The target was a serine/threonine protein kinase, possibly a single domain of it.

Target sequence: MNYQKYGIDPAFVERIKMKMKNPQTKERVKQILEGATKADLQNRPKVAKLLGKISVVLGENLTAVQKNQIIDFVIAQKIDPGNTFHLIKLWGMFR

Starting antibody Fv, numbered sequentially along each chain: VH: EVQLVESGGGLVQPGGSLRLSCAASGFTLDGSFVHWVRQAPGKGLEWVAKIDTVLDYKYYADSVKGRFTISADTSKNTAYLQMNSLRAEDTAVYYCSRWSYTSDDRINNYWGQGTLVTVSS VL: DIQMTQSPSSLSASVGDRVTITCRASQDISDALAWYQQKPGKAPKLLIYSADILESGVPSRFSGSRSGTDFTLTISSLQPEDFATYYCQQLLYRGPSTFGQGTKVEIK

Predicted starting complex, target first:
């Protein structure tokens, strides 16, 4: 999995996936991500802000190291949230 | 073997309802994007609905909005299309189509064989 | 909704011919476009995704390209098994998806 190259723990990923099965949690995360653009997801301060909001919803206290690892991963993927093929790849990495 | 199998088609009167199933085997639907696509006899492909099985975003063609509902039950590895208030123009072969990412850094797209829905008096 | 205008609606060609089919999107869709082949009585089969990426197992005589909102499928040397109907599909994440009207490729 490409995310592990960034130091992101598989156990953390599985914990997040389980939390996202909760419909209220999923909806709150979806609302935070609404309107995010390709430019936003290439901007480290904006990604950090989104990650901060999501971590509160998920009840996760991320260390500074974990935050940087996740931000580095997001930037490196060059995500266009309007492009289905980019999202297919992103979701497949975490399967 | 990887398969998508549609079922639930048949003959129904106008105003009736049907529920189509798209059962996946050999892979998991979780993390997939699933589309329903229909094709009336002798006509081209018409997109009907799609679902992101991760975030549960759903979209519909204008021609079916308010009448059809797409869903997925990842614990049963099956996607569904609930069709209500059926009309003659809904007569078609209905396909499910699935997009996913493979472990070798590629994207795959699979289609089922289709199930026929006939709406007639 | 985003309209996909596919042309031509049909064409006649001989084995060995170079065949070109186009789709025009009514607005920018980036490279979120797929091409499919469909033979009578069969489900569609993916040929190309992301406008120009060839699906695994698809012969290299198929290729795709994009110029702005104009997308092209090319068959460099038509083979007997290539007589089929071809469709494009726009695949933006948000909103409805749409297919082109289809292009029937017939033997001359």
């Amino acid at each position: 999995m490409n995310y592990q190259k960034y130091g992101i723990d598989p156990a953390f990923v599985e914990r997040i996936k389980m939390k996202m099965k909760n419909p209220q949690t999923k909806e709150r995360v979806k609302q935070i991500l609404e309107g995010a653009t390709k430019a936003d997801l290439q901007n480290r301060p904006k990604v950090a802000k989104l990650l901060g909001k999501i971590s509160v919803v998920l009840g996760e206290n991320l260390t500074a190291v974990q935050k940087n690892q996740i931000i580095d991963f997001v930037i490196a993927q060059k995500i266009d949230p309007g492009n289905t093929f980019h999202l297919i790849k992103l979701w497949g990495m975490f399967r | 073997e990887v398969q998508l199998v549609e079922s639930g088609g048949g003959l129904v009167q106008p105003g009736g309802s049907l529920r189509l199933s798209c059962a996946a085997s050999g892979f998991t639907l979780d993390g997939s994007f699933v589309h329903w696509v229909r094709q009336a006899p002798g006509k081209g492909l018409e997109w009907v609905a799609k679902i992101d099985t991760v975030l549960d975003y759903k979209y519909y063609a204008d021609s079916v909005k308010g009448r059809f509902t797409i869903s997925a039950d990842t614990s049963k590895n099956t996607a569904y299309l609930q069709m209500n208030s059926l009309r003659a123009e809904d007569t078609a072969v209905y396909y499910c189509s699935r997009w996913s990412y493979t472990s070798d850094d590629r994207i795959n797209n699979y289609w089922g064989q289709g199930t026929l829905v006939t709406v007639s008096s | 909704d985003i309209q996909m205008t596919q042309s031509p609606s049909s064409l006649s060609a001989s084995v060995g011919d170079r065949v070109t089919i186009t789709c025009r999107a009514s607005q920018d869709i980036s490279d979120a476009l797929a091409w499919y082949q469909q033979k009578p009585g069969k489900a569609p089969k993916l040929l190309i995704y992301s406008a120009d990426i060839l699906e695994s197992g698809v012969p290299s005589r198929f290729s795709g390209s994009r110029s702005g909102t104009d997308f092209t499928l090319t068959i460099s040397s038509l083979q007997p098994e290539d007589f089929a109907t071809y469709y494009c599909q726009q695949l933006l994440y948000r909103g409805p998806s749409t297919f082109g009207q289809g292009t029937k490729v017939e033997i001359k």

All structures and binding effects described here came from computation rather than measurement.

The first variant combined VH Phe33→Arg, Val54→Gly and Ile107→Asp. VH Phe33 had packed against the target's Thr84, Leu87, Ile88 and Trp91, VH Val54 against Trp91, and VH Ile107 against Phe85 and Ile88. Given these mutations, the binder was predicted to bind far worse. No reliable pose emerged, plausibly because charges and a gap had replaced nonpolar side chains on a largely hydrophobic helix.

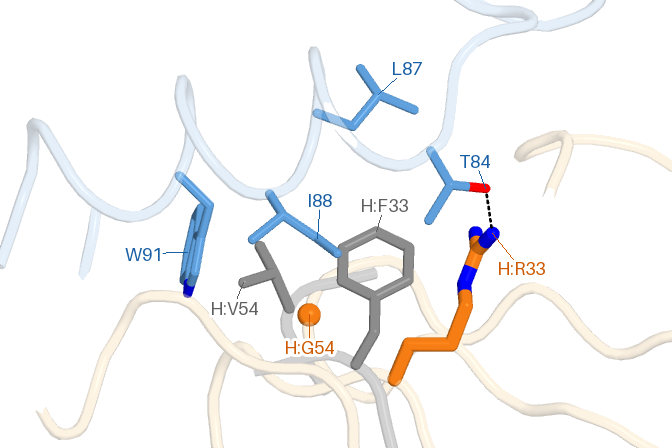
VH Phe33→Arg and Val54→Gly by Thr84, Leu87, Ile88 and Trp91, with old side chains gray, new ones orange and target residues blue. Only one of the repeated predictions is pictured each time, with dashes for its possible hydrogen bonds; the description keeps to bonds found in a majority of the models.

VH Phe33→Arg was next paired with VH Thr102→Val and VL Ala32→Pro. VH Thr102 had made no lasting contact, and VL Ala32 had grazed the target's Asn83 and Phe85. The predicted outcome was a greatly destabilized complex, again without a dependable pose. The shared arginine was a suspect, since burying charge is costly, although proline could also have distorted CDR-L1.

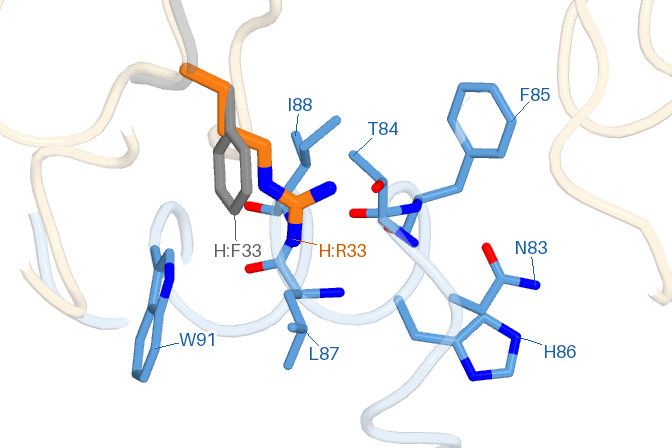
VH Phe33→Arg, overlaid on the parent's pose, near target Thr84, Leu87, Ile88 and Trp91.

Another variant carried VH Phe33→Tyr, Val54→Thr and Tyr57→Arg. The first two positions had both touched the target's Trp91, and the third had rested on Lys30. The prediction was a regression from the parent sequence. VH Arg57 formed a salt bridge with Glu34 but lay near the like charge of Lys30. VH Tyr33 and Thr54 both lost Trp91, suggesting that hydroxyl groups suited that surface poorly.

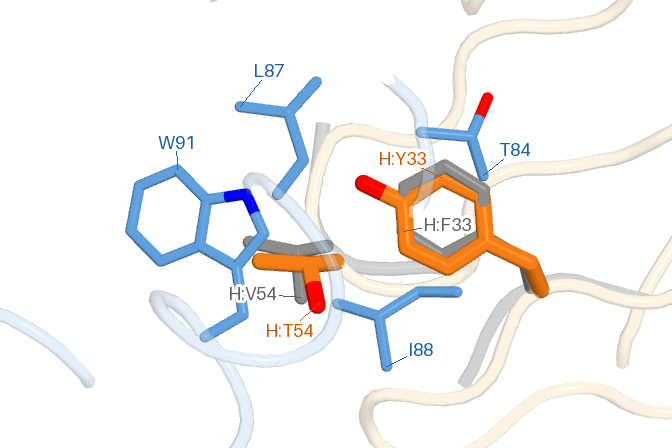
VH Phe33→Tyr and Val54→Thr beside target Thr84, Leu87, Ile88 and Trp91.

VH Gly31→Leu and Phe33→His were tried with VL Leu91→Gln. VH Gly31 had skimmed the target's Trp91 and VH Phe33 had packed on the same helix, while VL Leu91 had touched Phe85 and hydrogen-bonded to Thr84 through its backbone. Against the parent sequence, the binder was predicted to be about unchanged, and the mutations were not kept. VH Leu31 reached Phe94 and Arg95, perhaps offsetting the retreat of VH His33 to Ile88 alone. VL Gln91 preserved the leucine's contacts.

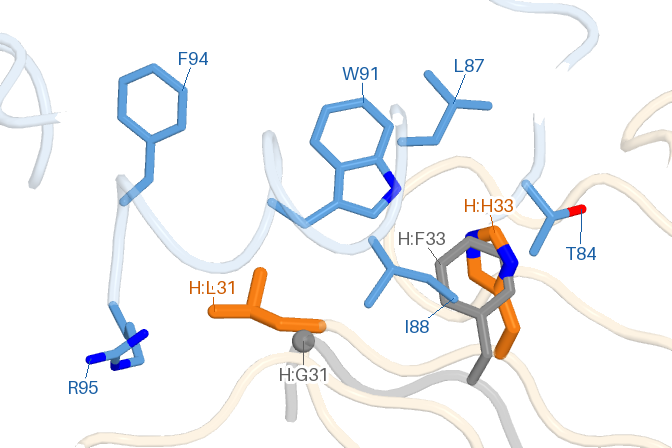
VH Phe33→His and Gly31→Leu with target Thr84, Leu87, Ile88, Trp91, Phe94 and Arg95.

VH Tyr57→Phe and VL Ala32→Val altered a ring lying on the target's Lys30 and a methyl group at the edge of Asn83 and Phe85. This variant was expected to bind more tightly, and it became the parent sequence. VH Phe57 packed on both Lys30 and Glu34, and VL Val32 now pressed against Asn83 and Phe85. Fuller nonpolar packing probably outweighed the loss of some backbone hydrogen bonding, though neither mutation was tested alone.

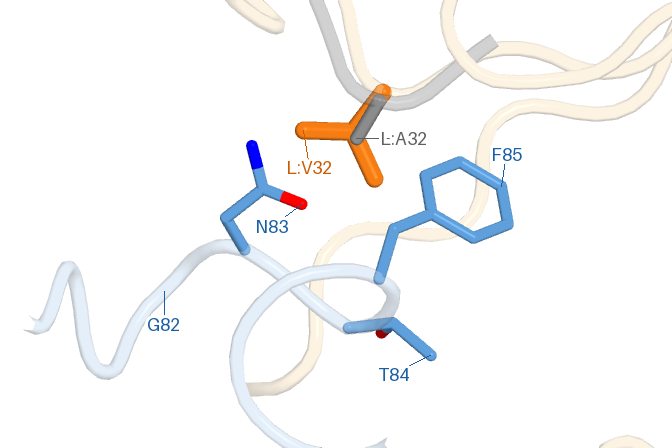
VL Ala32→Val beside target Gly82, Asn83, Thr84 and Phe85.

VH Val54→Asp and Leu55→His were then combined with VL Tyr93→Arg. Both VH residues had packed on the target's Trp91, with VH Leu55 also reaching Leu33, and VL Tyr93 had covered Pro81, Gly82 and Leu87. Predicted binding moved sharply downward. VL Arg93 kept most of its predecessor's contacts, and VH Asp54 gained salt bridges to Lys26 and Lys30, but neither VH position still packed on Trp91. Ion pairs with flexible lysines seemed a poor exchange for hydrophobic contact.

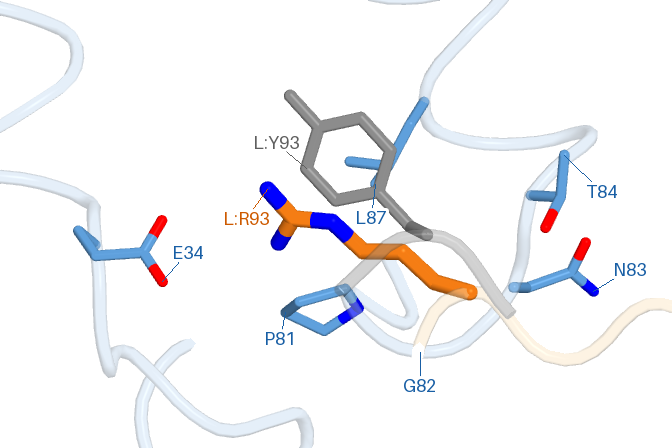
VL Tyr93→Arg near target Pro81, Gly82, Thr84 and Leu87.

The next mutations were VH Asp56→Tyr, VH Trp99→Ile and VL Leu92→Glu. The original residues had, respectively, contacted the target's Lys26 and Lys30, packed on Phe85 and Ile88, and brushed Gly82 and Thr84. With these changes, the binder was judged likely to bind far worse, and it could not be placed with confidence. Losing the broad indole over Phe85 and Ile88 was one plausible cause.

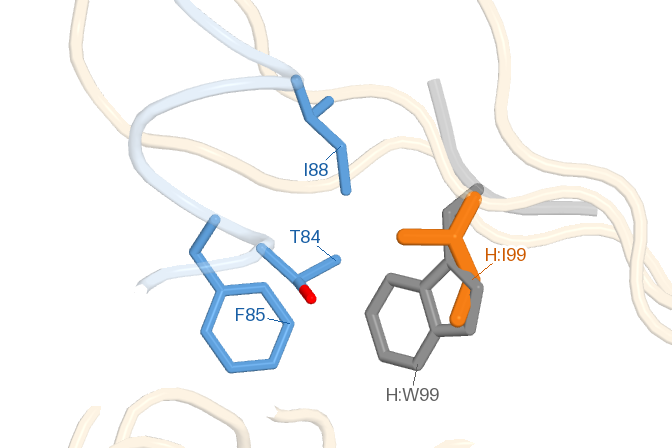
VH Trp99→Ile, overlaid on the parent's pose, with target Thr84, Phe85 and Ile88.

VH Tyr101→Ala came with VL Tyr49→Ser and Leu92→Phe. VH Tyr101 had lain along the target's Ile88, Lys89 and Gly92, the framework residue VL Tyr49 had touched Phe85, and VL Leu92 had been peripheral. The computed outcome was strong destabilization, with no trustworthy pose. Shrinking both tyrosines presumably left too much of the helix uncovered.

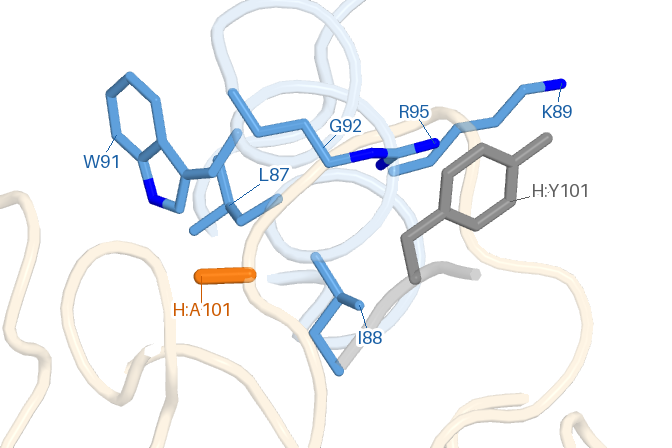
VH Tyr101→Ala, overlaid on the parent's pose, near target Ile88, Lys89, Gly92 and Arg95.

VH Gly31→Leu, Phe33→Ile and Tyr101→Leu replaced a glycine that had scarcely reached the target's Trp91 and two rings that had shared Ile88. The prediction was an improvement on the parent sequence, and all three were carried forward. VH Leu31 packed on Trp91 and Arg95, VH Ile33 on Ile88 and Trp91, and VH Leu101 on Ile88 and Lys89. VH Asp52 and VL Tyr93 also came to touch Trp91. The aliphatic side chains may together have allowed a closer fit around that tryptophan.

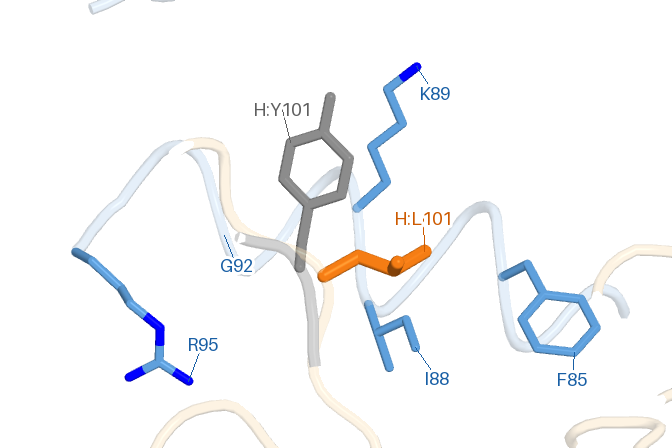
VH Tyr101→Leu among target Phe85, Ile88, Lys89, Gly92 and Arg95.

VH Leu31→Gly and VL Val32→Ala restored starting residues, alongside VH Asp56→Glu. The leucine had packed on the target's Trp91 and Arg95, the valine on Asn83 and Phe85, and the aspartate on Lys26. Against the parent sequence, this was predicted to be a much poorer binder. VH Glu56 made a salt bridge with Lys26, but both smaller residues drew back to glancing contact, suggesting that their packing had mattered more.

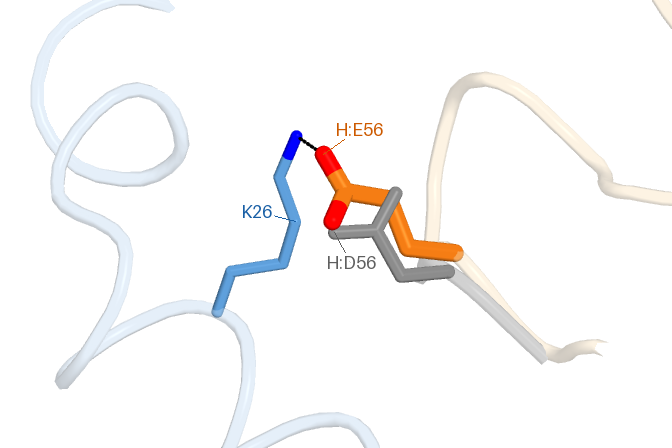
VH Asp56→Glu beside target Lys26.

VH Ser100→Gly was joined by VL Asp31→Glu and Tyr93→Phe. The serine had hydrogen-bonded to the target's Arg95 and the aspartate to Asn83, while the tyrosine had spanned Pro81, Gly82, Leu87 and Trp91. Tighter binding was expected of this variant, which became the parent sequence. VL Glu31 retained the bond to Asn83, and VL Phe93 kept its backbone bonds and most of its packing. VH Gly100 gave up Arg95, but VH Leu101 now packed there, VH Asp105 bonded to Lys89, and VL Arg94 to the backbone of Leu33. The gain may have come from these small adjustments of the loops.

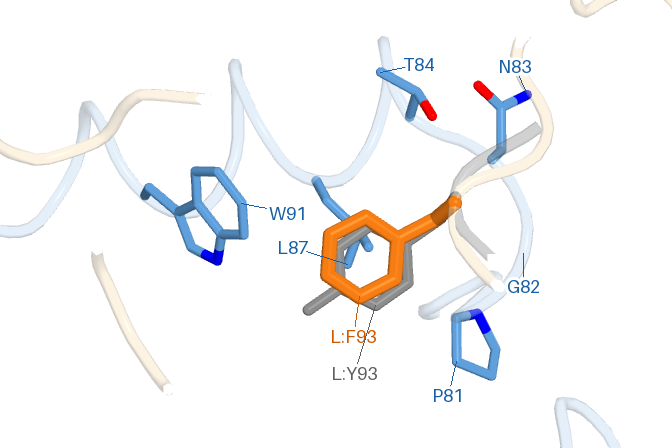
VL Tyr93→Phe near target Pro81, Gly82, Thr84, Leu87 and Trp91.

VH Leu31→Arg and Gly100→Asn changed one residue packed on the target's Trp91 and Arg95 and another just short of Ile88. The direction of predicted binding was downward. VH Arg31 kept the packing but brought positive charge close to Arg95, and CDR-H3 lost contacts with Arg95 and Lys89. Repulsion was a likely contributor, though VH Asn100, still hardly touching the target, could have disturbed the loop.

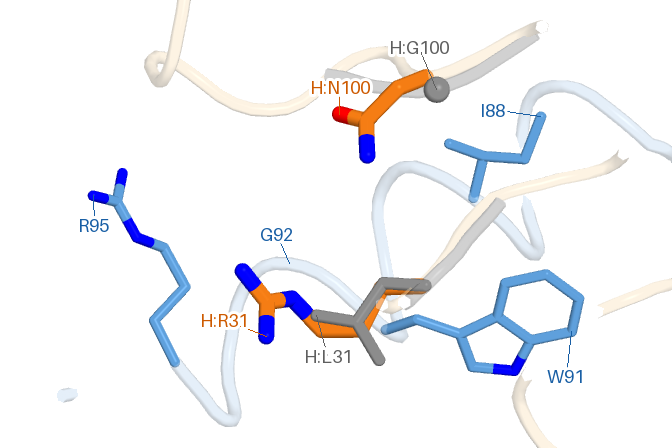
VH Leu31→Arg and Gly100→Asn with target Ile88, Trp91, Gly92 and Arg95.

VH Ile33→Leu, Asp52→Met and Ile107→Leu were tested together. VH Ile33 had packed on the target's Thr84, Ile88 and Trp91, VH Asp52 on Trp91, and VH Ile107 on Phe85 and Lys89. So mutated, the binder was predicted to bind worse. VH Met52 stayed on Trp91 and VH Leu107 on Phe85, but VH Leu33 only grazed Thr84. Because leucine and isoleucine are isomers, that loss pointed to shape rather than hydrophobicity.

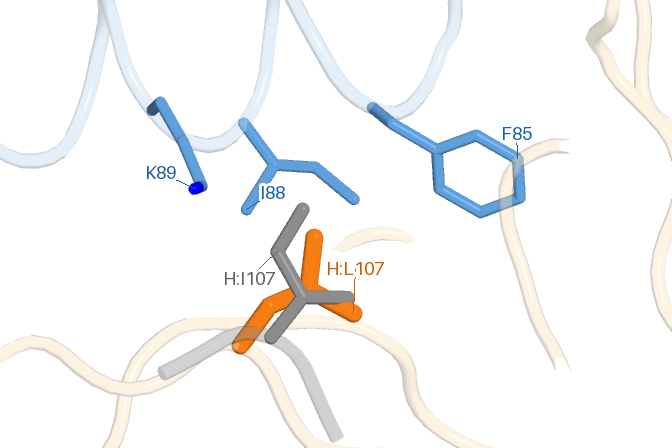
VH Ile107→Leu beside target Phe85, Ile88 and Lys89.

In the variant with VH Arg106→Tyr and VL Leu91→Met, the old arginine had only brushed the target's Lys89, whereas the leucine had contacted Thr84 and Phe85. The complex was computed to be about as stable as before, and the parent sequence stayed. VH Tyr106 found no consistent partner, and VL Met91 reproduced the leucine's contacts. As with glutamine earlier, the backbone bond to Thr84 appeared indifferent to the swap.

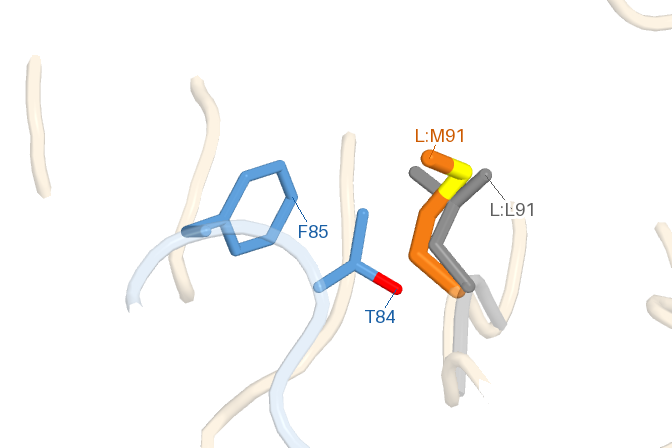
VL Leu91→Met beside target Thr84 and Phe85.

VH Leu31→Tyr, VH Phe57→Leu and VL Leu91→Phe exchanged aliphatic and aromatic side chains. The old residues had packed, respectively, on the target's Trp91 and Arg95, on Lys30 and Glu34, and on Phe85. The prediction was a step back from the parent sequence. Both new rings kept their partners, so their contacts did not explain the decline. VH Leu57 lost Glu34, however, and VL Arg94 lost packing on Gly35 and Pro81, which may have loosened that side of the interface.

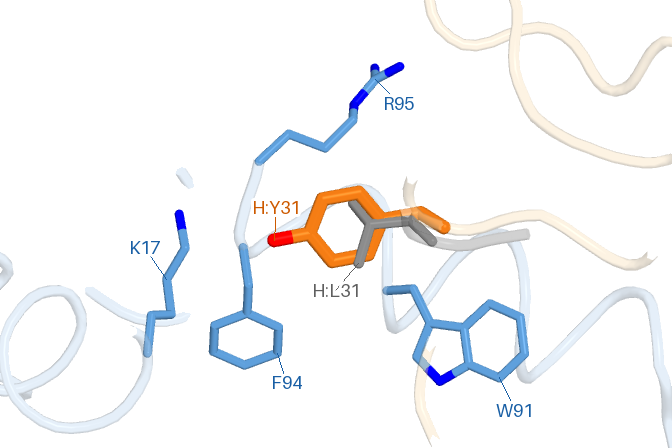
VH Leu31→Tyr near target Lys17, Trp91, Phe94 and Arg95.

VH Asp52→Leu, Leu55→Arg and Phe57→Leu all fell in CDR-H2, where the old residues had touched the target's Trp91, Val29 and Lys30, and Lys30 and Glu34, respectively. These mutations were predicted to leave a far poorer binder than the parent sequence. VH Arg55 formed a salt bridge with Glu34, but neither new leucine held a contact, and VL Arg94 lost its bonds to the backbone of Leu33 and Ala36. Once more, an ion pair apparently failed to replace packing.

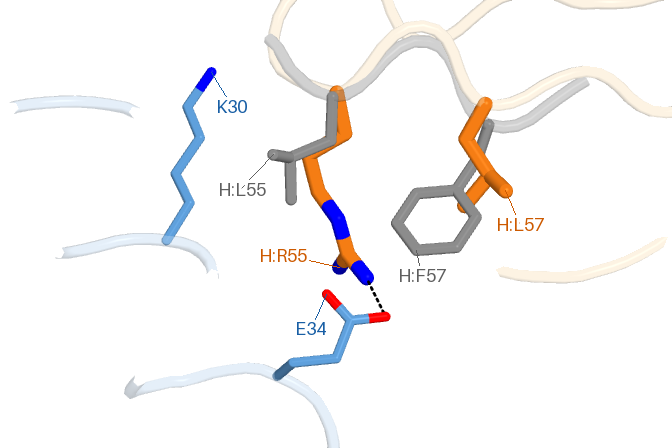
VH Leu55→Arg and Phe57→Leu by target Lys30 and Glu34, with the parent overlaid on the new pose.

VH Phe57→Leu was also combined with VH Ser32→Asn and Leu101→Thr. Besides the ring on the target's Lys30 and Glu34, this replaced a serine at the fringe of Trp91 and a leucine packed on Ile88 and Arg95. The variant was expected to bind much more weakly, and its placement was uncertain. Threonine, like alanine before it, may have been too short to cover Ile88, compounding the loss of the ring.

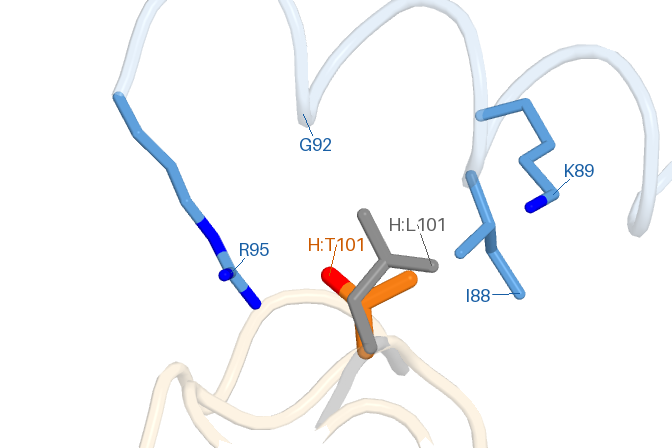
VH Leu101→Thr, overlaid on the parent's pose, with target Ile88, Lys89, Gly92 and Arg95.

The best design overall carried VH Gly31→Leu, Phe33→Ile, Tyr57→Phe, Ser100→Gly and Tyr101→Leu, with VL Asp31→Glu, Ala32→Val and Tyr93→Phe. It was predicted to bind far better than the starting Fv, through a confidently modelled interface.

Its sequence was: VH: EVQLVESGGGLVQPGGSLRLSCAASGFTLDLSIVHWVRQAPGKGLEWVAKIDTVLDFKYYADSVKGRFTISADTSKNTAYLQMNSLRAEDTAVYYCSRWGLTSDDRINNYWGQGTLVTVSS VL: DIQMTQSPSSLSASVGDRVTITCRASQDISEVLAWYQQKPGKAPKLLIYSADILESGVPSRFSGSRSGTDFTLTISSLQPEDFATYYCQQLLFRGPSTFGQGTKVEIK

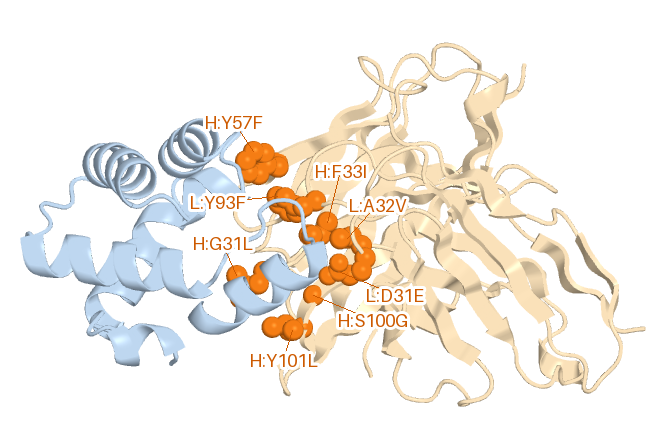
The whole final complex, with the target pale blue, the binder pale orange and side chains that differ from the start as orange spheres.

Although no mutation was tested alone, the predictions favored close nonpolar coverage of the target helix bearing Phe85, Leu87, Ile88 and Trp91. Around Ile88 and Trp91, the preferred side chains were aliphatic, namely VH Leu31, Ile33, Val54 and Leu101, joined by the ring of VL Phe93. Phe85 was best enclosed by VH Trp99 and Ile107 with VL Val32 and Tyr49. On the target's other contacted helix, Val29, Lys30 and Glu34 suited VH Leu55 and an aromatic ring at VH Phe57.

Polar contacts completed the favored interface, with VL Glu31 on the target's Asn83, VH Asp105 near Lys89 and Arg95, and the CDR-L3 backbone bonded to Gly82 and Thr84. VL position 91 tolerated glutamine or methionine. The predictions went against charge at VH position 33, positive charge beside Arg95, small residues at VH position 101, leucine at VH positions 33 and 57, and salt bridges gained at the expense of packing.